# Replacements in a nanobody directed at a YugN-like protein

The target is a YugN-like family protein from Bacillales.

Target sequence: MKFENTGIEGKTVQFSVLEHIAGSVGLFRDGHWDYERATYDYKFENMVTGDVFYLRVPSVAIEGVVEDSAAIMKLGVPYIGKHYYPHGVEYEDEEFPEEIIKASNDILKQFEELLEKAVV

Starting nanobody, numbered sequentially along the chain: EVQLVESGGGLVQPGRSLTLSCAASGFIFFTFRMGWYRQAPGKQRELVAAIGYLGPYYADSVKGRFTISRDNAKNSIYLQMNSLRPEDTALYYCARISTGRGPDAPDYWGQGTQVTVSS

Here is the predicted structure of the unmutated complex.
């Protein structure tokens, strides 16, 4: 499921600032990157069903490379997927719980507000 | 900086109740999953309860006796501990739980508050 019209897509931000802002709202890239791309993940886990969902914010380096504090990152369209262990497969056409959709919108709104203060 | 400050610990008799509080600062509180952990002498820290967008989780040993809650306006979580037993004696820690990839693990801890249940 894509989250369009959030005000996030197309924003540019310095890598070190992106790391700080994303981390402050629970979005972490951990190992989800290479030198050209970084995706910031928020994990939702249902401890009763064992279901796992990820809110994902993709980004690409448009100046420099990922891990360079001065690199400029361009943000893409946020999306959510249900994560199937152990393979990590996610399907685009799945239904999502309303609480996950609402939580994702709340997280993205806070993230966008912090980005607005930090746009280069 | 991330700060977690616990309070409400003490010495109580078996069967009594306590409420623990944790005040959080330095991050966007409402977006994070939070937890209570405890450590008895000579044991590893163990998860007692956690709370996030998908509701609460409880360890089997405390289900029906303990209740976790949060107040996002006060940047706080609480642990209501009822029907306390001697085996609940431990140092209780507030923790922020990472929402990144991989296993759920705390990335920040409070200093802990002591709960002692003794006759």
């Amino acid at each position: 499921m894509k989250f369009e019209n959030t005000g996030i897509e197309g924003k540019t931000v310095q890598f070190s600032v992106l790391e700080h802002i994303a981390g402050s709202v629970g979005l972490f890239r951990d190992g989800h990157w290479d030198y050209e791309r970084a995706t910031y993940d928020y994990k939702f886990e249902n401890m009763v069903t064992g279901d796992v969902f990820y809110l994902r914010v993709p980004s690409v380096a448009i100046e420099g490379v990922v891990e360079d504090s001065a690199a400029i990152m361009k943000l893409g369209v946020p999306y959510i997927g249900k994560h199937y262990y152990p393979h990590g497969v996610e399907y685009e056409d799945e239904e999502f719980p309303e609480e996950i959709i609402k939580a994702s919108n709340d997280i993205l709104k806070q993230f966008e507000e912090l980005l607005e203060k930090a746009v280069v | 900086e991330v700060q977690l400050v616990e309070s409400g610990g003490g010495l109580v008799q078996p069967g009594r109740s306590l409420t623990l509080s944790c005040a959080a600062s330095g991050f966007i509180f409402f977006t994070f999953r939070m937890g209570w952990y405890r450590q008895a002498p000579g044991k590893q820290r163990e998860l007692v309860a956690a709370i996030g967008y998908l509701g609460p989780y409880y360890a089997d040993s405390v289900k029906g006796r303990f209740t976790i809650s949060r107040d996002n306006a006060k940047n706080s979580i609480y642990l209501q501990m009822n029907s306390l037993r001697p085996e609940d004696t431990a140092l209780y820690y507030c923790a922020r739980i990472s929402t990144g990839r991989g296993p759920d693990a705390p990335d920040y801890w409070g200093q802990g508050t002591q709960v002692t249940v003794s006759s």

All structures and binding outcomes here are computed, and would need experiments to confirm them.

## Step 1: Y57F+T99E+D107N

Binder Y57 rests on target M47, and binder D107 grazes target F28. Binder T99, in CDR3, touches target Y42 and hydrogen-bonds to the backbone of G26 and K43. Would the Y57F+T99E+D107N variant be preferred over the parent sequence?

Result: No, the parent sequence is predicted to bind better. F57 keeps its contact, N107 makes none, and E99 loses the bond to target G26. Glutamate cannot donate a hydrogen bond as threonine's hydroxyl does, which may explain the setback.

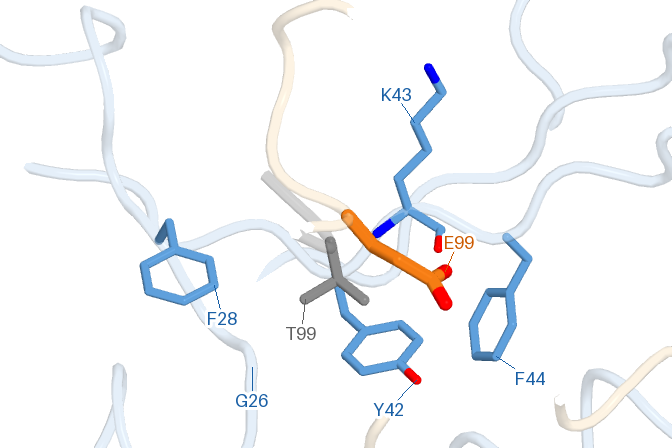
T99E near target G26, Y42 and K43, with the old side chain gray, the new one orange and target residues blue. Throughout, dashed lines are the polar contacts of just the one model drawn; the text goes by what most predictions agree on, which may be fewer bonds.

## Step 2: F32Y+Y57K

Binder F32, in CDR1, lies across target S24, V25, G26 and F28, while binder Y57 meets target M47. Does F32Y+Y57K strengthen the binder's hold?

Result: No, modelled binding gets weaker. K57 still reaches target M47. Y32 hydrogen-bonds to the backbone of target G23 but leaves S24, so accommodating the hydroxyl may spoil a close fit.

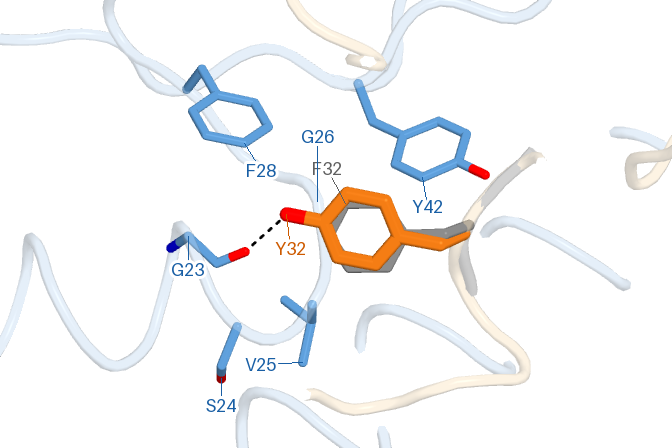
F32Y beside target G23 to G26 and F28.

## Step 3: I28L+R101K

Binder I28 touches target S24, V25 and Q110, with a backbone bond to S24. Binder R101 bonds through its backbone to target D30 and lies against H32, D41 and Y54. Would I28L+R101K hurt binding?

Result: Yes, it is predicted to hurt. L28 loses target S24, including the bond. K101 keeps arginine's contacts and adds a bond to target H32, but sits near positively charged R56. Either the altered branching or charge repulsion could be responsible.

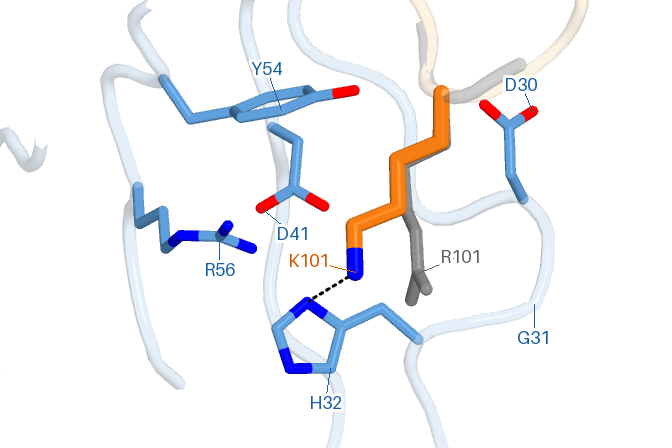
R101K among target D30, H32, D41, Y54 and R56.

## Step 4: F32Y+L54R

Binder F32 covers the patch around target G26. Binder L54, in CDR2, nestles among target F44, E45, N46, E99 and I100. What does F32Y+L54R do to the interaction?

Result: It greatly loosens the predicted interaction, and no reliable binding arrangement emerges. F32Y was part of a milder loss in step 2, so arginine may add harm by crowding a charge against nonpolar target F44 and I100, despite the nearby glutamates.

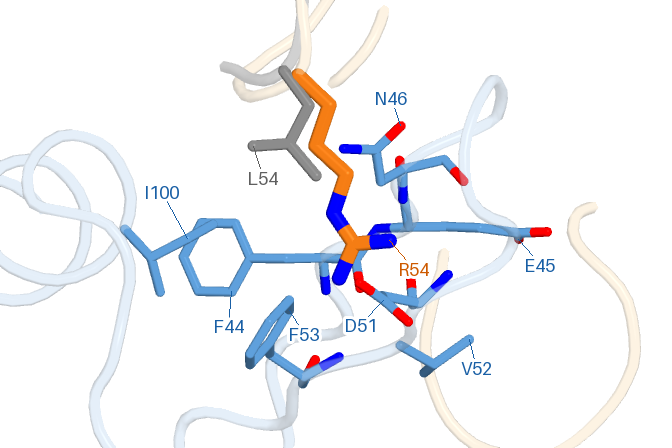
L54R laid onto the earlier design's pose, near target F44, E45, N46 and I100.

## Step 5: T31S+Y57L

Binder T31 touches target V25 and I107 and hydrogen-bonds with V25 and Y42. Binder Y57 leans on target M47. Would T31S+Y57L engage the target better than the parent sequence?

Result: No, neither has a predicted edge, so the parent sequence stays. S31 gives up target I107 and the V25 bond, while L57 retains target M47. Binder Y53 gains a bond to the backbone of target E45, which may compensate.

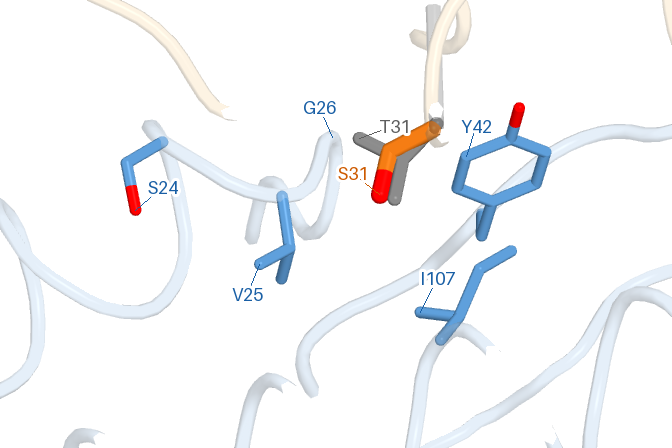
T31S near target V25, Y42 and I107.

## Step 6: S98W+D107V

Binder S98 and D107 only brush target F28. Does S98W+D107V strengthen the hold on the target?

Result: No, computed binding stays roughly where it was, and neither replacement is kept. W98 settles against target F28, and V107 has no lasting partner. Binder R101 trades its backbone bond with target D30 for a salt bridge and leaves H32, so gains and losses may cancel.

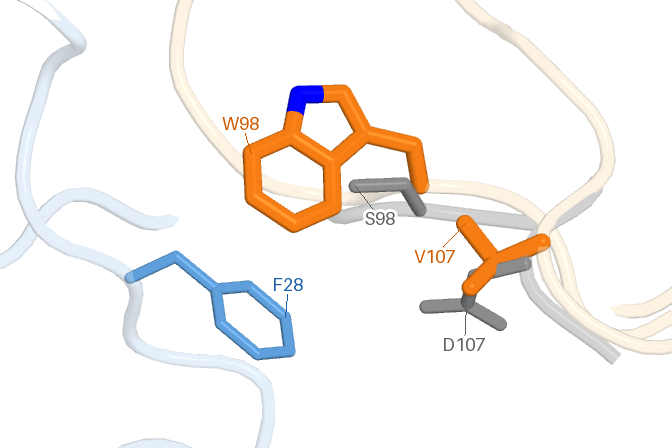
S98W and D107V with target F28.

## Step 7: F32M+Y57N+T99I

Binder F32 and T99 both engage target G26, one by packing and the other by a hydrogen bond. Binder Y57 contacts target M47. Would F32M+Y57N+T99I hurt how the binder sticks?

Result: Yes, it is predicted to hurt badly. The pose is too uncertain to read contacts from. Removing both an aromatic ring and a hydroxyl from the same patch is a plausible cause.

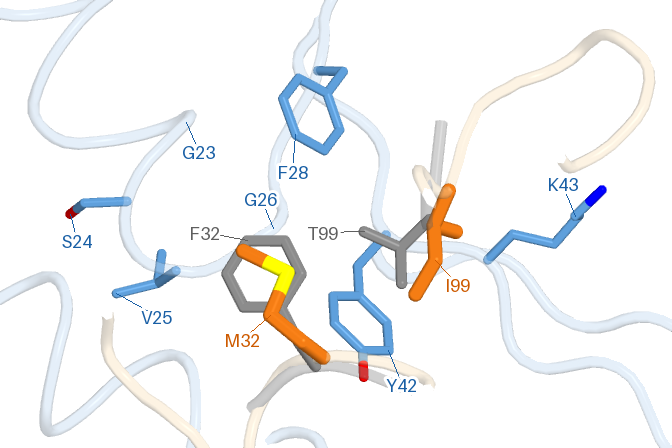
F32M and T99I with target G26, F28, Y42 and K43.

## Step 8: G100R+D104N

Binder G100 makes only glancing contact around target F28 and D30. Binder D104 forms a salt bridge with target K43 but lies near the like charge of E45. What does G100R+D104N do to the interaction?

Result: It tightens the modelled interaction, and this variant becomes the parent sequence. R100 lies against target F28 and forms a salt bridge with D30. N104 loses the bridge to target K43, while binder R33 gains one to target E45. Both replacements plausibly suit this acidic surface, by adding a positive charge and removing a negative one, though their contributions cannot be separated.

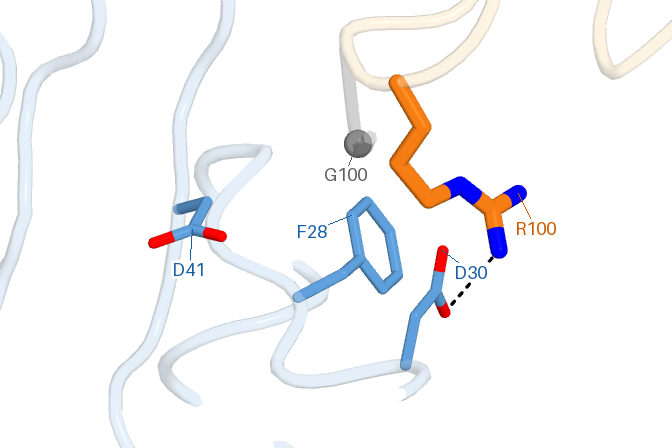
G100R beside target F28, D30 and D41.

## Step 9: I28T+Y57G

Binder I28 sits against target S24, V25 and Q110, and binder Y57 against target M47. Would I28T+Y57G be preferred over the new parent sequence?

Result: No, the parent sequence is expected to bind better. T28 exchanges packing against target S24 for an extra hydrogen bond. G57 has no side chain to reach target M47, and binder R33 loses its salt bridge. Reduced nonpolar contact may outweigh the added bond.

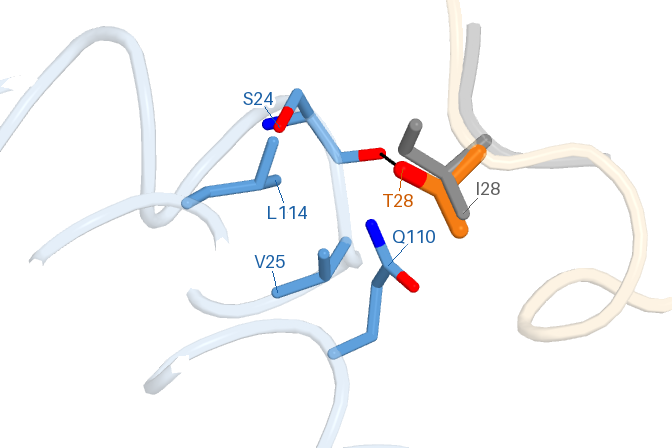
I28T near target S24, V25 and Q110.

## Step 10: F32L+G102P

Binder F32 now covers target S24, V25 and G26, and binder G102 skims target E45. Does F32L+G102P strengthen the binder's grip?

Result: No, predicted binding gets much weaker. L32 scarcely reaches the target, and P102 has no stable contact. Binder I28 and T31 also lose their bonds to the backbone of target S24 and V25. The flat ring may help seat CDR1, and proline could separately distort CDR3.

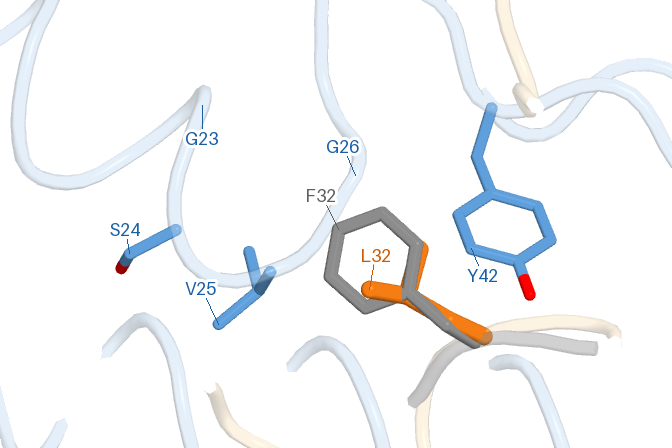
F32L beside target G23 to G26 and Y42.

## Step 11: T31P+R101S

Binder T31 contacts target V25, Y42 and I107, whereas binder R101 has no consistent partner in this parent sequence. Would T31P+R101S hurt binding?

Result: No, the prediction shows no real effect, and the parent sequence is retained. P31 keeps the contact with target V25 and the backbone bond to Y42, but loses I107 and the V25 bond. S101 stays unengaged. Binder F30 picks up target I107, and binder L54 picks up target F44 and E45, perhaps balancing the losses.

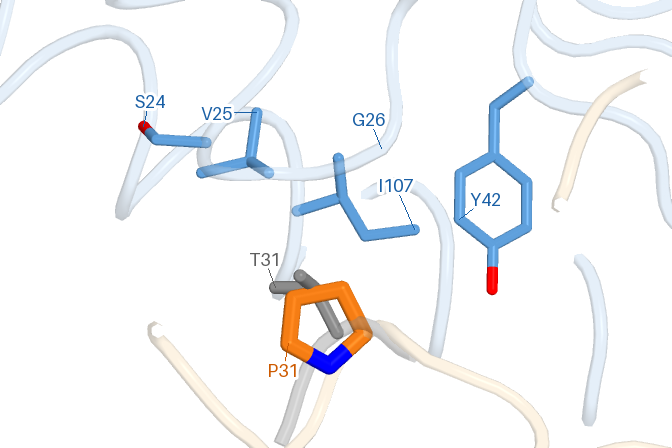
T31P near target V25, Y42 and I107.

## Step 12: T31P+Y53A+S98L

Binder T31 again starts beside target V25, Y42 and I107. Binder Y53 touches target Y42, F44 and I100 and bonds to the E45 backbone, while binder S98 is unengaged. What does T31P+Y53A+S98L do to the interaction?

Result: It tightens the computed interaction, and all three replacements enter the parent sequence. P31 behaves as before, A53 touches only target F44, and L98 reaches target F28. Binder F30 and L54 repeat their gains from step 11. Since those gains brought no net benefit there, less bulk at 53 or nonpolar contact at 98 may matter, but neither is tested alone.

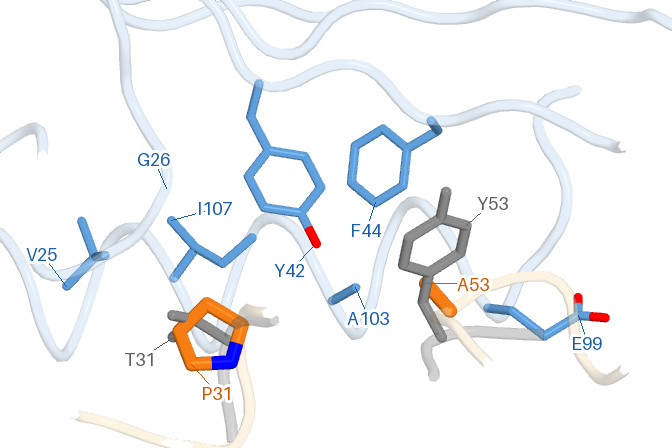
T31P and Y53A with target V25, Y42, F44 and I107.

## Step 13: F32M+R101K

Binder F32 rests on target S24 and G26, and binder R101 on target Y54. Would F32M+R101K be favored over the parent sequence?

Result: No, the parent sequence is predicted to bind far better. M32 makes only faint contact, and binder F30 loses target I107 and Q110. K101 keeps target Y54 but again lies near R56. Flexible methionine may support CDR1 less well than a ring does, with lysine possibly adding to the cost.

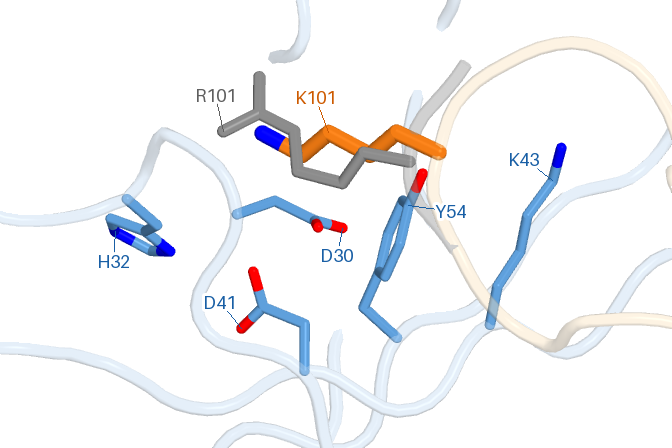
R101K near target D30, H32, D41 and Y54.

## Step 14: R33M+P103N

Binder R33 now touches only target M47, and binder P103 has no regular partner. Does R33M+P103N strengthen the hold on the target?

Result: Yes, it strengthens predicted binding, and both replacements are carried forward. M33 keeps target M47, and N103 remains unengaged, so their own contacts do not explain the gain. Binder R101 gains packing and a backbone bond with target D30, perhaps because removing proline lets CDR3 settle differently.

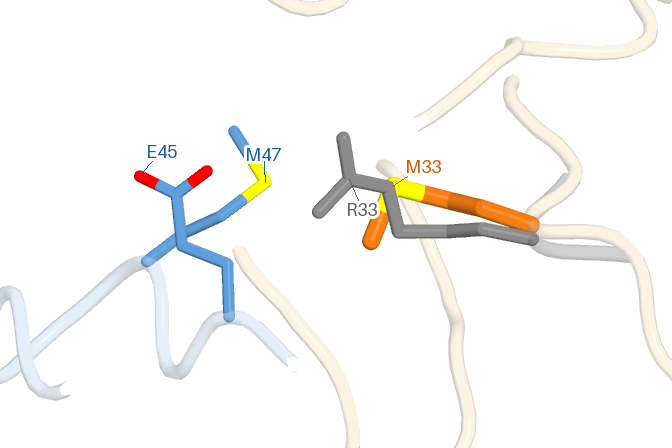
R33M beside target E45 and M47.

## Step 15: F30L+R100N+G102Y

Binder F30 spans D106, I107 and Q110 on a target helix. Binder R100 touches target F28 and pairs with D30, and the backbones of binder R100 and G102 bond to target K43. Would F30L+R100N+G102Y hurt binding?

Result: Yes, it is predicted to hurt a great deal. L30 retains only target D106. N100 keeps its backbone bond but loses the packing and salt bridge, and Y102 touches target D30 instead of bonding to K43. Any of these losses could contribute.

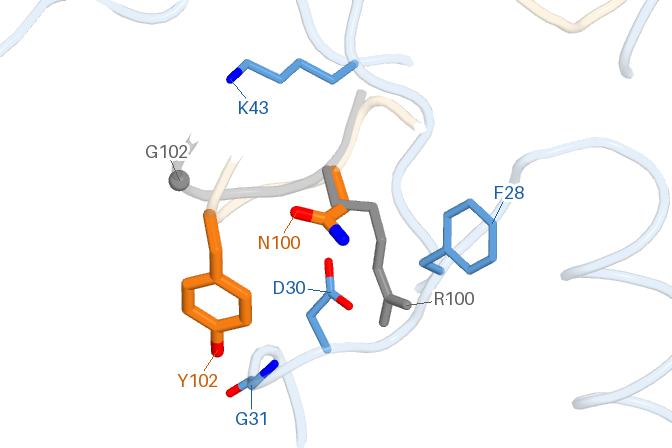
R100N and G102Y with target F28, D30 and K43.

## Step 16: I28T+P56T

Binder I28 now leans only on target Q110, and binder P56 lightly contacts target V48. What does I28T+P56T do to the interaction?

Result: It loosens the modelled interaction. T28 hardly reaches target S24 and Q110, T56 stays marginal, and binder L54 loses target E99. Together with step 9, this suggests threonine is too small or polar for position 28.

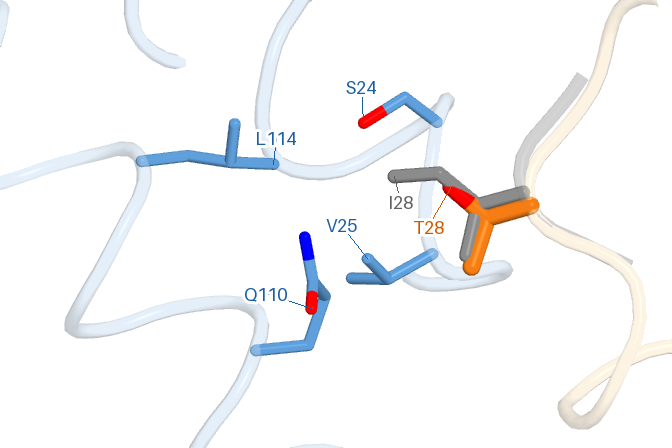
I28T with target S24, V25, Q110 and L114.

## Step 17: F30L+R100W

Binder F30 lies along target D106, I107 and Q110, while binder R100 engages target F28, D30 and K43. Would F30L+R100W be preferred over the parent sequence?

Result: No, the parent sequence is expected to bind far better. L30 again holds only target D106. W100 covers target F28 and D30 but lacks the salt bridge and the K43 bond. Bulk may be no substitute for charge here, although F30L could account for much of the loss both now and in step 15.

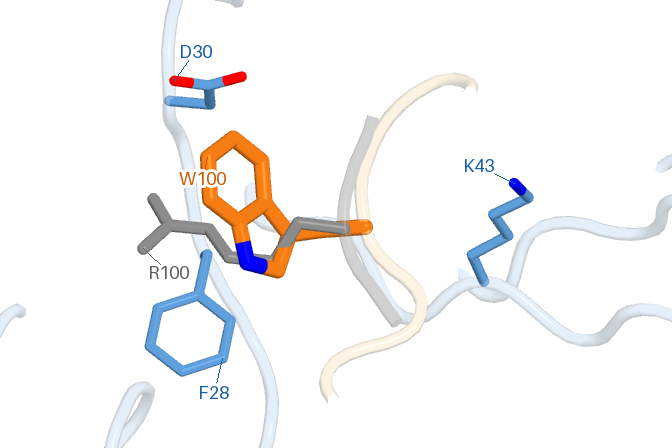
R100W near target F28, D30 and K43.

## Step 18: M33R+Y57N

Binder M33 and Y57 both touch target M47. Does M33R+Y57N strengthen the binder's hold?

Result: No, computed binding stays about level, and the parent sequence stands. N57 maintains contact with target M47, while R33 only grazes it. Restoring arginine at no evident cost hints that P103N mattered in step 14, though Y57N clouds the comparison.

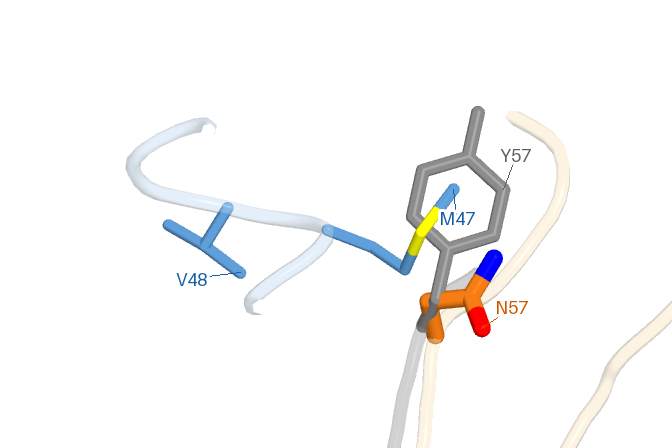
Y57N beside target M47 and V48.

## The resulting design

The best design comes from step 14 and carries T31P+R33M+Y53A+S98L+G100R+P103N+D104N. It is predicted to bind far better than the starting nanobody, with a confidently modelled interface.

Final sequence: EVQLVESGGGLVQPGRSLTLSCAASGFIFFPFMMGWYRQAPGKQRELVAAIGALGPYYADSVKGRFTISRDNAKNSIYLQMNSLRPEDTALYYCARILTRRGNNAPDYWGQGTQVTVSS

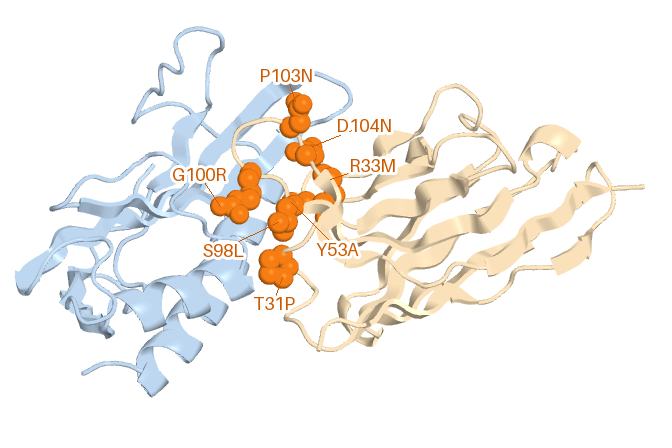
The final complex, with the target pale blue, the binder pale orange and side chains that differ from the start as orange spheres.

## What this target wants from a binder

Because the replacements come in groups, preferences at single positions are inferences. In CDR1, the predictions favor isoleucine at 28 beside target Q110, phenylalanine at 30 along target D106, I107 and Q110, and phenylalanine at 32 over target S24 and G26. In CDR2, they favor leucine at 54 against target F44 and I100, and accept a small alanine at 53.

In CDR3, they favor a combination of leucine at 98 against target F28, threonine at 99, arginine at 100 paired with target D30, and neutral asparagines at 103 and 104. Arginine at 101 reaches target D30, H32 and Y54, while glycine at 102 offers its backbone to target K43. Binder positions 31, 33 and 57 appear more tolerant.

The predictions argue against replacing the phenylalanines at 30 and 32, putting arginine at 54, removing the hydroxyl at 99 or the charge at 100, enlarging or stiffening 102, and placing lysine at 101 near target R56.